# Fitting an antibody to an arginine-rich patch

An arginine on one of the target's helices met two very different antibody side chains: a glutamate that paired with its charge and a tryptophan that lay against it. The target was an OmpR/PhoB-type domain-containing protein from Vibrionales, and the binder was an antibody Fv. Every structure and binding effect described here was predicted by computer, not measured.

Target sequence: MNHTIDFSGLLIDTNSRTITNQQGNRIALRPQVLSVLCLLVENIGKPITKEHIIDVCWDGELSSPHALANVIYNLRNVFARLRTPHIQILTVTKFGYALSIKEGVLV

Starting heavy and light chains: VH: QVQLVQSGAEVKKPGASVKVSCKASGYTFDYDEINWMRQAPGQGLEWMGWIQEVSGGTTYADKFQGRVTFTLDTSISTAYMELSRLRSDDTAVYYCARTDDDFWTPDYWGQGTLVTVSS VL: DVVMTQSPLSLPVTLGQPASISCRSSQSVLYDEEHSYLHWYLQKPGQSPQLLIYLASKRFSGVPDRFSGSGSGTDFTLKISRVEAEDVGVYYCMQDLHEPYTFGQGTKLEIK

Here is the predicted structure of the unmutated complex.
């Protein structure tokens, strides 16, 4: 079974729960952060509702009122640490979030 | 409460190595980063790199690449910085600081470790 | 390397008066068109640095509301609305978007 996801020059290893850039910088992710990342990566460019993210990643119930927003902020910082400014998580007002890659050639 | 406690001051000769410890308490030593900085006497702050507590993933500033090594002992929530081939201009106070994975900036700093390199 | 330039380098202030410190980066530290990776630290005499402001404008836990930060991209300002004796020390701006992470030269705040 393949436990790796490659997108836009980043490698997600779901077994070790890490994300690595092409320079070899590696960051381990909390399980909830990884879960949301994988859902967003599976749907690159497509807005996903907050409710759908909560259903998939929290089994329908947030652990705290701000848990999803905190995970999104965590992911934005992970991309900053990995020096990937072309990879962004966009807030879609009154809807949810989308993972966006400004330069599709990098996919 | 979050606390970083560093090992004591060291006096070294040029060409030697030094290993500074940074013991963390008051939080779970896992997904945060430990950053290392130094401050030469009367000077500003200089970043040396970071290590992530759970993965051991590192980044070293280019200036220190090849001379500095960051390591961990996760069983005692401790990070180490070892600097080799010491020179007199390595005399400085060395700091560890936690970068919290909620705020993503160095928030709590150790008390500092003076390393003096003299002949 | 991204050069962080602070102004002034020495800042004598009368107790109870406002203070303002400028920080300019040689490259933009703006990420995602929203967050500037610019932070402010205070190093009191004989102490290690302590975080005051993160992401240009967000006050760290326990920091009095007389401290405020502003700016985006390359130009940033730390303000103290009413300087108190405990505010004495050296103030540093720091960026952590571009490696190596870099600090300003420091601004020494003193009570005159």
């Amino acid at each position: 079974m393949n436990h790796t996801i490659d997108f836009s020059g980043l490698l997600i290893d779901t077994n070790s729960r890490t994300i690595t850039n092409q320079q070899g910088n590696r960051i381990a992710l909390r399980p909830q952060v990884l879960s949301v990342l994988c859902l967003l990566v599976e749907n690159i460019g497509k807005p996903i509702t907050k409710e759908h993210i909560i259903d998939v990643c929290w089994d329908g119930e947030l652990s705290s009122p701000h848990a999803l927003a905190n995970v999104i902020y965590n992911l934005r910082n992970v991309f900053a640490r990995l020096r990937t400014p072309h990879i962004q998580i966009l807030t879609v007002t009154k809807f949810g979030y989308a993972l966006s890659i400004k330069e599709g050639v990098l996919v | 409460q979050v606390q970083l406690v560093q090992s004591g001051a060291e006096v070294k000769k040029p060409g030697a190595s030094v290993k500074v410890s940074c013991k963390a308490s008051g939080y779970t030593f896992d997904y945060d980063e430990i950053n290392w900085m130094r401050q030469a006497p009367g000077q500003g702050l200089e970043w040396m790199g970071w290590i992530q507590e759970v993965s051991g993933g590192t980044t070293y500033a280019d200036k220190f690449q090849g001379r500095v090594t960051f390591t961990l002992d996760t069983s005692i929530s401790t990070a180490y910085m070892e600097l080799s081939r010491l020179r007199s201009d390595d005399t400085a106070v060395y700091y560890c600081a936690r970068t919290d994975d909620d705020f993503w900036t160095p928030d709590y700093w150790g008390q500092g470790t003076l390393v003096t390199v003299s002949s | 390397d991204v050069v962080m330039t602070q102004s002034p380098l020495s800042l004598p202030v009368t107790l109870g008066q406002p203070a303002s410190i400028s920080c300019r980066s040689s490259q933009s530290v703006l990420y995602d068109e929203e967050h500037s990776y610019l932070h402010w630290y205070l190093q009191k005499p004989g102490q290690s640095p302590q975080l005051l402001i993160y992401l240009a404008s967000k006050r760290f836990s326990g920091v009095p509301d007389r401290f405020s930060g502003s700016g985006s991209g390359t130009d940033f300002t730390l303000k103290i609305s009413r300087v108190e004796a405990e505010d004495v020390g050296v103030y540093y701006c720091m960026q952590d978007l571009h490696e190596p992470y870099t600090f300003g030269q420091g601004t020494k705040l003193e009570i005159k």

That arginine was Arg81. Numbering runs sequentially along each chain, rather than by an antibody scheme. Antibody residues are labelled heavy or light, and unlabelled residues belong to the target.

## Heavy T99D, D102I and T105R

All three mutations fell in CDR-H3, where heavy Thr99 and heavy Thr105 grazed Arg81 and heavy Asp102 grazed Tyr73. The set was predicted to underperform the starting design and was dropped. No reliable pose emerged, and such faint original contacts did not explain the loss.

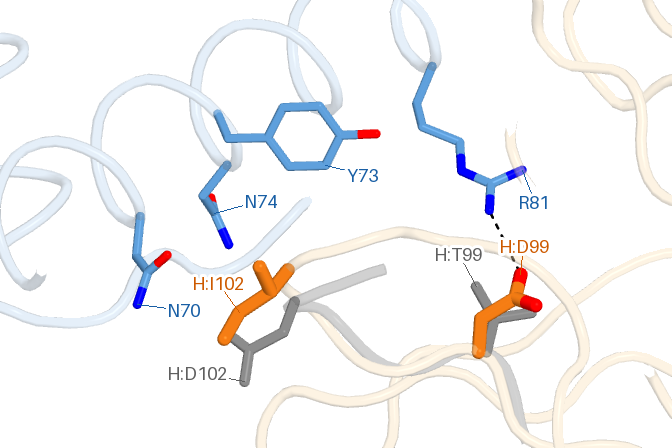
Heavy D102I and T99D near target Asn70, Tyr73, Asn74 and Arg81, with old side chains gray, new ones orange and target residues blue. Only one of the repeated predictions is pictured each time, with dashes for its possible hydrogen bonds; the text follows the consensus of the predictions, so the two can differ.

## Heavy Q52Y and D101W, light Y54V

Heavy Gln52 rested on Ile27 and Ala28 and hydrogen-bonded to the Ala28 backbone. Heavy Asp101 formed a salt bridge with Arg30 and hydrogen bonds with Asn74, while light Tyr54, in the framework, had no lasting contact.

This variant was predicted to bind worse than the start. Its pose was uncertain, but replacing two well-paired polar groups with bulky rings may have been costly.

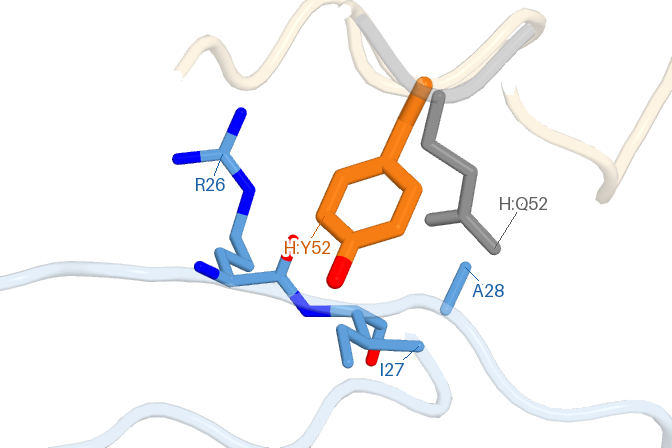
Heavy Q52Y laid onto the earlier pose, beside target Arg26, Ile27 and Ala28.

## Heavy S55L and D102K, light Y101H

The backbone of heavy Ser55 hydrogen-bonded to Arg26. Heavy Asp102 only brushed Tyr73, as light Tyr101 did Arg81. The variant was expected to bind far less avidly than the start and could not be placed reliably. Swapping an acid for lysine near so many arginines may have caused repulsion, though that mutation was not tested alone.

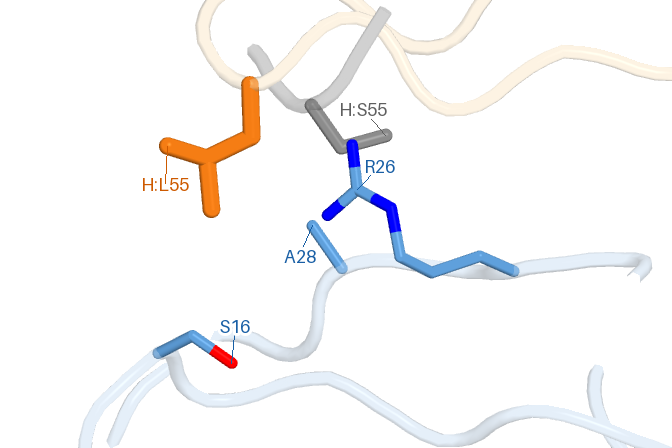
Heavy S55L with target Ser16, Arg26 and Ala28.

## Heavy G57Y, light Y31N and Y37F

Heavy Gly57 skimmed Arg26. Light Tyr31 lay against Phe79, Ala80 and Pro85 and hydrogen-bonded to the backbones of Thr84 and Ile87. Light Tyr37 touched Ala80 and Asn77, hydrogen-bonding to the latter.

The computed interaction was greatly weakened, so the start stayed in place. There was no trustworthy pose, but phenylalanine lacks the hydroxyl needed to keep the Asn77 bond, which may have contributed.

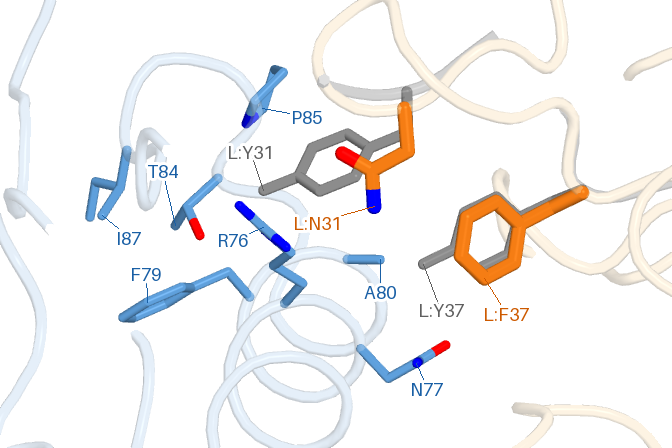
Light Y31N and Y37F laid onto the earlier pose, near target Asn77, Phe79, Ala80 and Pro85.

## Heavy Y31A, E33D and T59F

Heavy Tyr31 covered Ala28, Leu29 and Arg30 and hydrogen-bonded to Arg17. Heavy Glu33 made the salt bridge with Arg81, and heavy Thr59 hydrogen-bonded to Asn25.

With these mutations, the antibody was expected to bind far less tightly than the start. No dependable pose was found, and disturbing three contact points at once was plausibly too much.

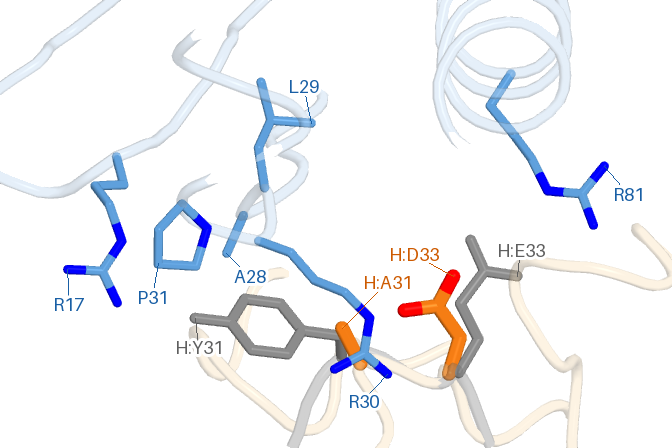
Heavy Y31A and E33D laid onto the earlier pose, near target Arg17, Ala28, Leu29, Arg30 and Arg81.

## Heavy E33F, light D96N

These mutations removed two acids near Arg81: heavy Glu33, its salt-bridge partner, and light Asp96, which scarcely reached it. The pair was predicted to enhance affinity greatly and became the best design so far.

Heavy Phe33 settled against Ile27, light Asn96 remained marginal, and elsewhere light His35 gained contact with Tyr73. A nonpolar ring on isoleucine may have been worth more than the salt bridge, since charged groups pay to shed water. The credit, however, belonged to the pair.

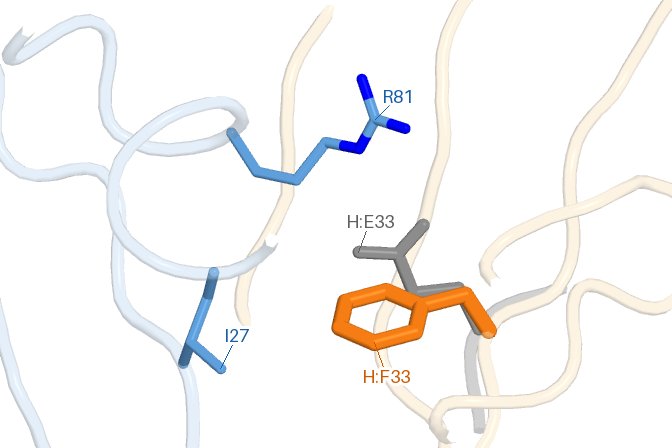
Heavy E33F with target Ile27 and Arg81.

## Heavy F103R, light S36T and Y37Q

In the updated design, heavy Phe103 grazed Tyr73, light Ser36 had no stable contact, and light Tyr37 leaned on and hydrogen-bonded to Asn77. This set outperformed the best design so far in the predictions and was carried forward.

Light Gln37 hydrogen-bonded to both Tyr73 and Asn77, suggesting that a flexible amide suited this polar helix face. Heavy Arg103 bonded to Tyr73 through its backbone, so its charge had no evident role, and light Thr36 made no steady contact.

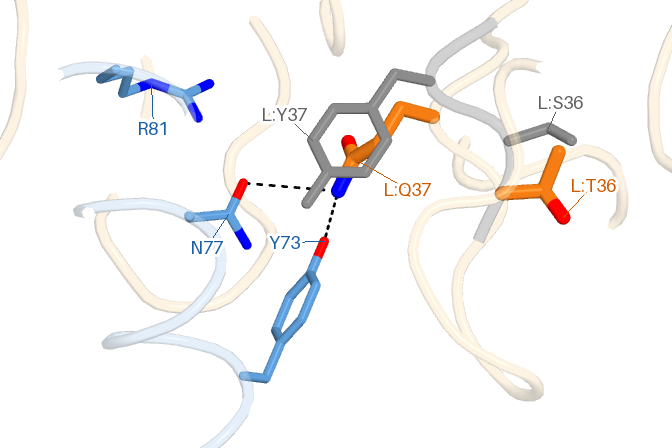
Light Y37Q and S36T with target Tyr73, Asn77 and Arg81.

## Heavy T99V, light Y31L

By now heavy Thr99 had no lasting contact, and light Tyr31 lay against Arg76 and hydrogen-bonded to its backbone. The variant was predicted to bind better, and both mutations were kept.

Light Leu31 gave up the hydrogen bond but touched both Tyr73 and Arg76, perhaps fitting their nonpolar parts more snugly. Heavy Val99 stayed clear of the target, so any contribution from it was probably indirect.

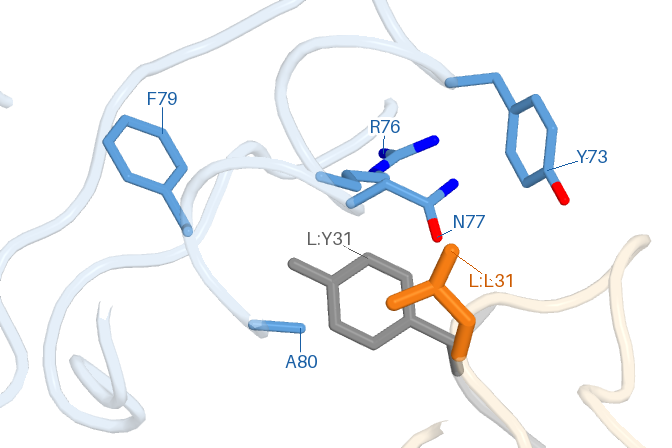
Light Y31L with target Tyr73, Arg76, Asn77, Phe79 and Ala80.

## Heavy Q52E, light H35N and Q37Y

Heavy Gln52 still held Ile27 and Ala28, light His35 rested on Tyr73, and light Gln37 bridged Tyr73 and Asn77. The variant was expected to bind far less avidly than the best design so far and was discarded.

Its pose was unresolved. Glutamate normally cannot donate a hydrogen bond as glutamine can, which may have broken the link to the Ala28 backbone, while both light mutations altered partners of Tyr73.

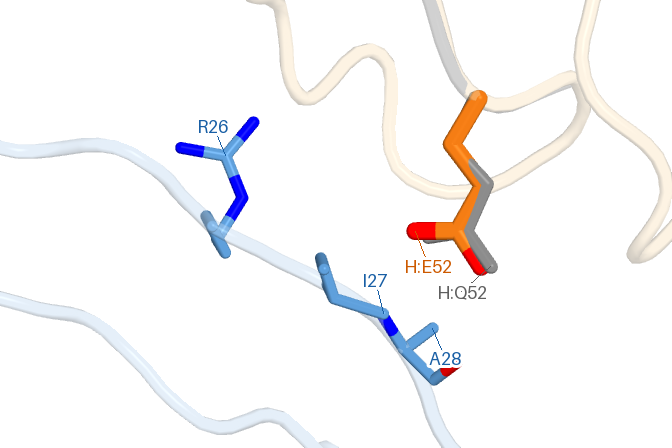
Heavy Q52E laid onto the earlier pose, beside target Arg26, Ile27 and Ala28.

## Heavy Y31A and S55L

Heavy Tyr31 spanned Ala28 to Arg30 and bonded to Arg17, while heavy Ser55 made its backbone bond to Arg26. With this pair, the antibody was expected to bind less tightly, and neither mutation was kept.

Heavy Ala31 hardly reached Arg30. Heavy Leu55 retained the backbone bond and added contact with Ala28, and heavy Asp30 gained a salt bridge to Arg30. However, heavy Phe33 and heavy Gln52 lost Ile27, and heavy Thr59 lost Asn25. The gains apparently did not cover these losses and the missing ring.

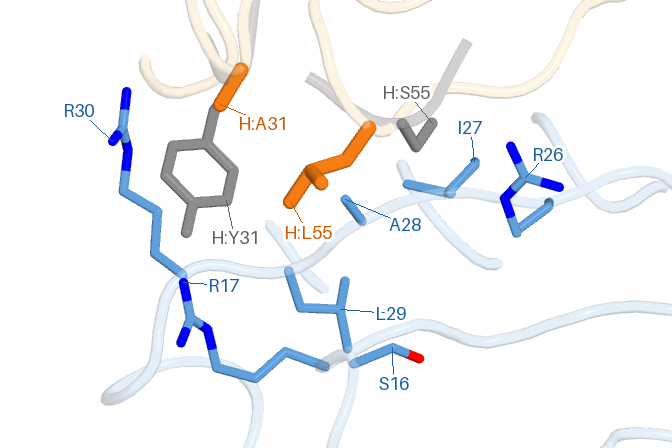
Heavy Y31A and S55L with target Arg17 and the stretch from Arg26 to Arg30.

## Heavy Y31R, light D32G

The same heavy Tyr31 was replaced along with light Asp32, which lay against Arg76 in a salt bridge. The change was modelled as affinity-reducing and was set aside.

Heavy Arg31 touched only Arg30, and light Gly32 merely skimmed Arg76. Light Leu31 picked up Asn77, but light Tyr101 lost a hydrogen bond to Arg81. Either the lost aromatic cover or the lost charge pair could have been responsible.

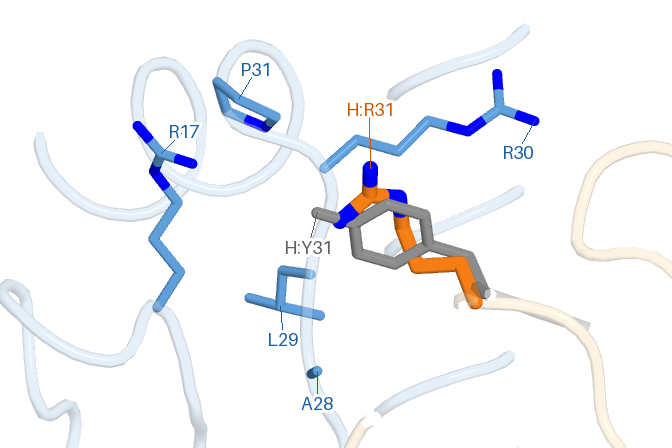
Heavy Y31R with target Arg17 and the stretch from Ala28 to Pro31.

## Heavy F33Y, G56Q and G57W

Heavy Phe33 sat on Ile27, while heavy Gly56 and heavy Gly57 brushed Arg26. The set was predicted to fall far short of the best design so far.

Heavy Tyr33 nearly lost Ile27, and heavy Gln56 found no stable partner. Heavy Trp57 covered Gly24 to Arg26 and bonded to the Gly24 backbone, and heavy Asp101 gained a bond to Asn74. Yet hydrogen bonds vanished from heavy Ser55 to Arg26, and from heavy Thr58 and heavy Thr59 to Asn25. The added bulk may have pried CDR-H2 off the target strand.

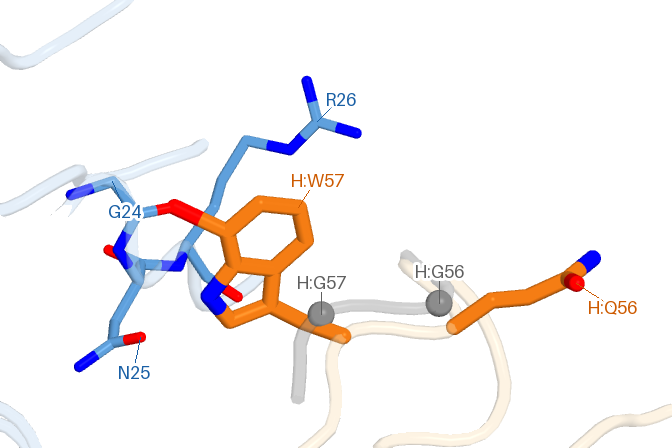
Heavy G57W and G56Q with target Gly24, Asn25 and Arg26.

## Heavy D102Y, light Y101W

Heavy Asp102 grazed Tyr73, and light Tyr101 hydrogen-bonded to Arg81. The variant was predicted to bind about equally well, so the best design so far stood.

Heavy Tyr102 only brushed Asn70 and Tyr73. Light Trp101 lay against Arg81, which gained a hydrogen bond from the backbone of light Asn96. The exchange seemed roughly even.

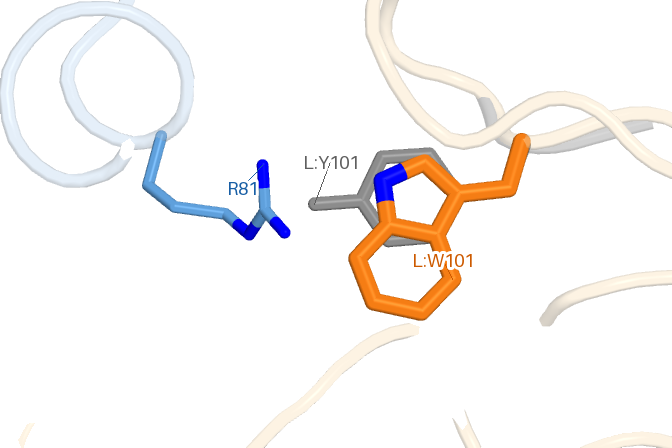
Light Y101W with target Arg81.

## Heavy W50D, light H35M

Heavy Trp50 touched both Ile27 and Arg81, and light His35 rested on Tyr73. In this variant the computed interaction was weakened, and the mutations were dropped.

Heavy Asp50 formed a salt bridge with Arg81 but left Ile27, while light Met35 kept Tyr73. Among other shifts, heavy Thr59 lost Asn25, heavy Asp101 gained a bond to Asn74, and light Leu31 traded Tyr73 for Asn77. As at heavy position 33, a charge pair may have been a poor substitute for aromatic packing.

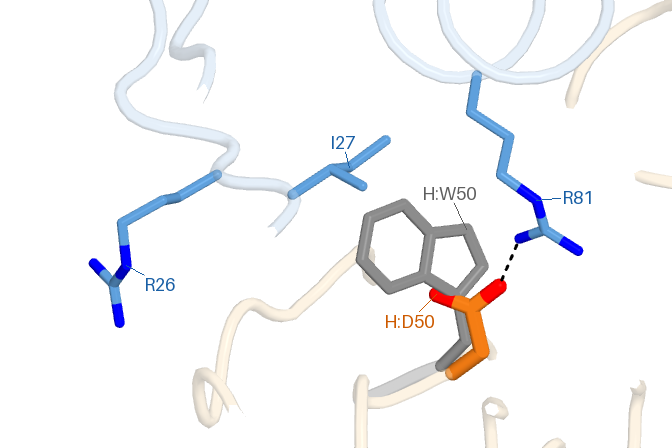
Heavy W50D with target Arg26, Ile27 and Arg81.

## Light L31Q and Y101T

Light Leu31 contacted Tyr73 and Arg76, and light Tyr101 hydrogen-bonded to Arg81. With these mutations, the antibody was expected to bind about as tightly, and they were not adopted.

Light Gln31 kept Tyr73 and bonded to Asn77, while light Thr101 lost steady contact. Arg81 instead met the backbones of light Asn96 and light Leu97 and lay against light Glu99, which probably compensated.

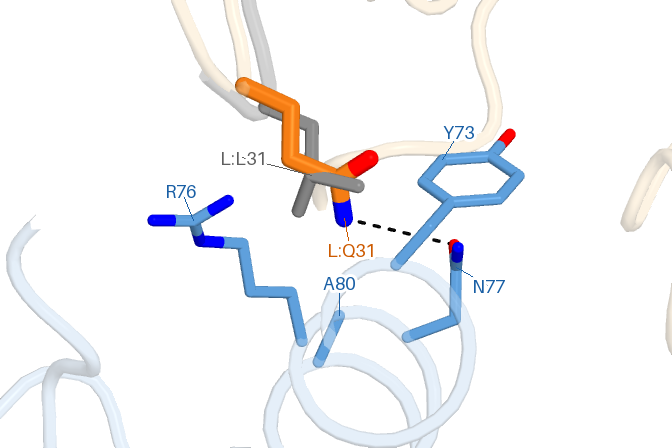
Light L31Q with target Tyr73, Arg76, Asn77 and Ala80.

## The best design

The best design overall carried heavy E33F, T99V and F103R with light Y31L, S36T, Y37Q and D96N. It was predicted to bind far better than the start, with a confidently modelled interface.

Final heavy and light chains: VH: QVQLVQSGAEVKKPGASVKVSCKASGYTFDYDFINWMRQAPGQGLEWMGWIQEVSGGTTYADKFQGRVTFTLDTSISTAYMELSRLRSDDTAVYYCARVDDDRWTPDYWGQGTLVTVSS VL: DVVMTQSPLSLPVTLGQPASISCRSSQSVLLDEEHTQLHWYLQKPGQSPQLLIYLASKRFSGVPDRFSGSGSGTDFTLKISRVEAEDVGVYYCMQNLHEPYTFGQGTKLEIK

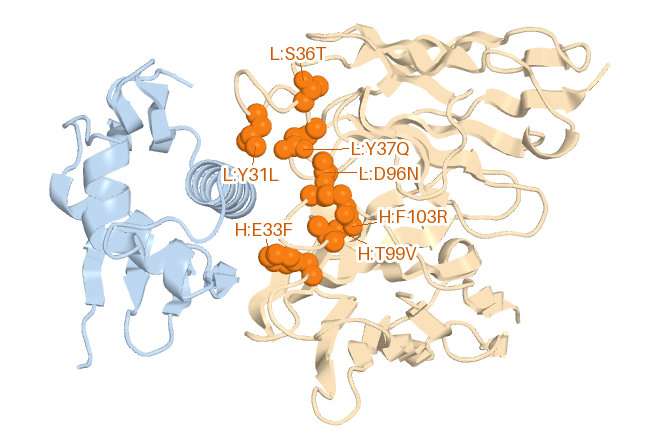
The whole final complex, with the target pale blue, the antibody pale orange and side chains that differ from the start as orange spheres.

## What this target wants

Because mutations came in groups, the preferences at single positions are inferences. Along the target strand, the predictions favored aromatic packing: heavy Tyr31 across Ala28 to Arg30, heavy Phe33 on Ile27, and heavy Trp50 between Ile27 and Arg81. They also favored an amide at heavy 52 and a compact CDR-H2 that kept its hydrogen bonds to Asn25 and Arg26.

On the helix, heavy Trp104, never mutated, provided a broad aromatic surface from Tyr73 to Arg81. The favored design added light Gln37 for hydrogen bonds and light His35 against Tyr73, with leucine or glutamine serving at light 31. Its acids paired with the surrounding arginines: heavy Asp101 with Arg30, light Asp32 with Arg76, and light Glu99 with Arg83. Light 101 accepted tryptophan or threonine when other contacts to Arg81 formed.

The predictions disfavored variants that removed the heavy Tyr31 ring, crowded heavy positions 55 to 57, or put acids at heavy 33, 50 or 52. Even on this arginine-rich surface, they preferred aromatic rings to salt bridges between Ile27 and Arg81.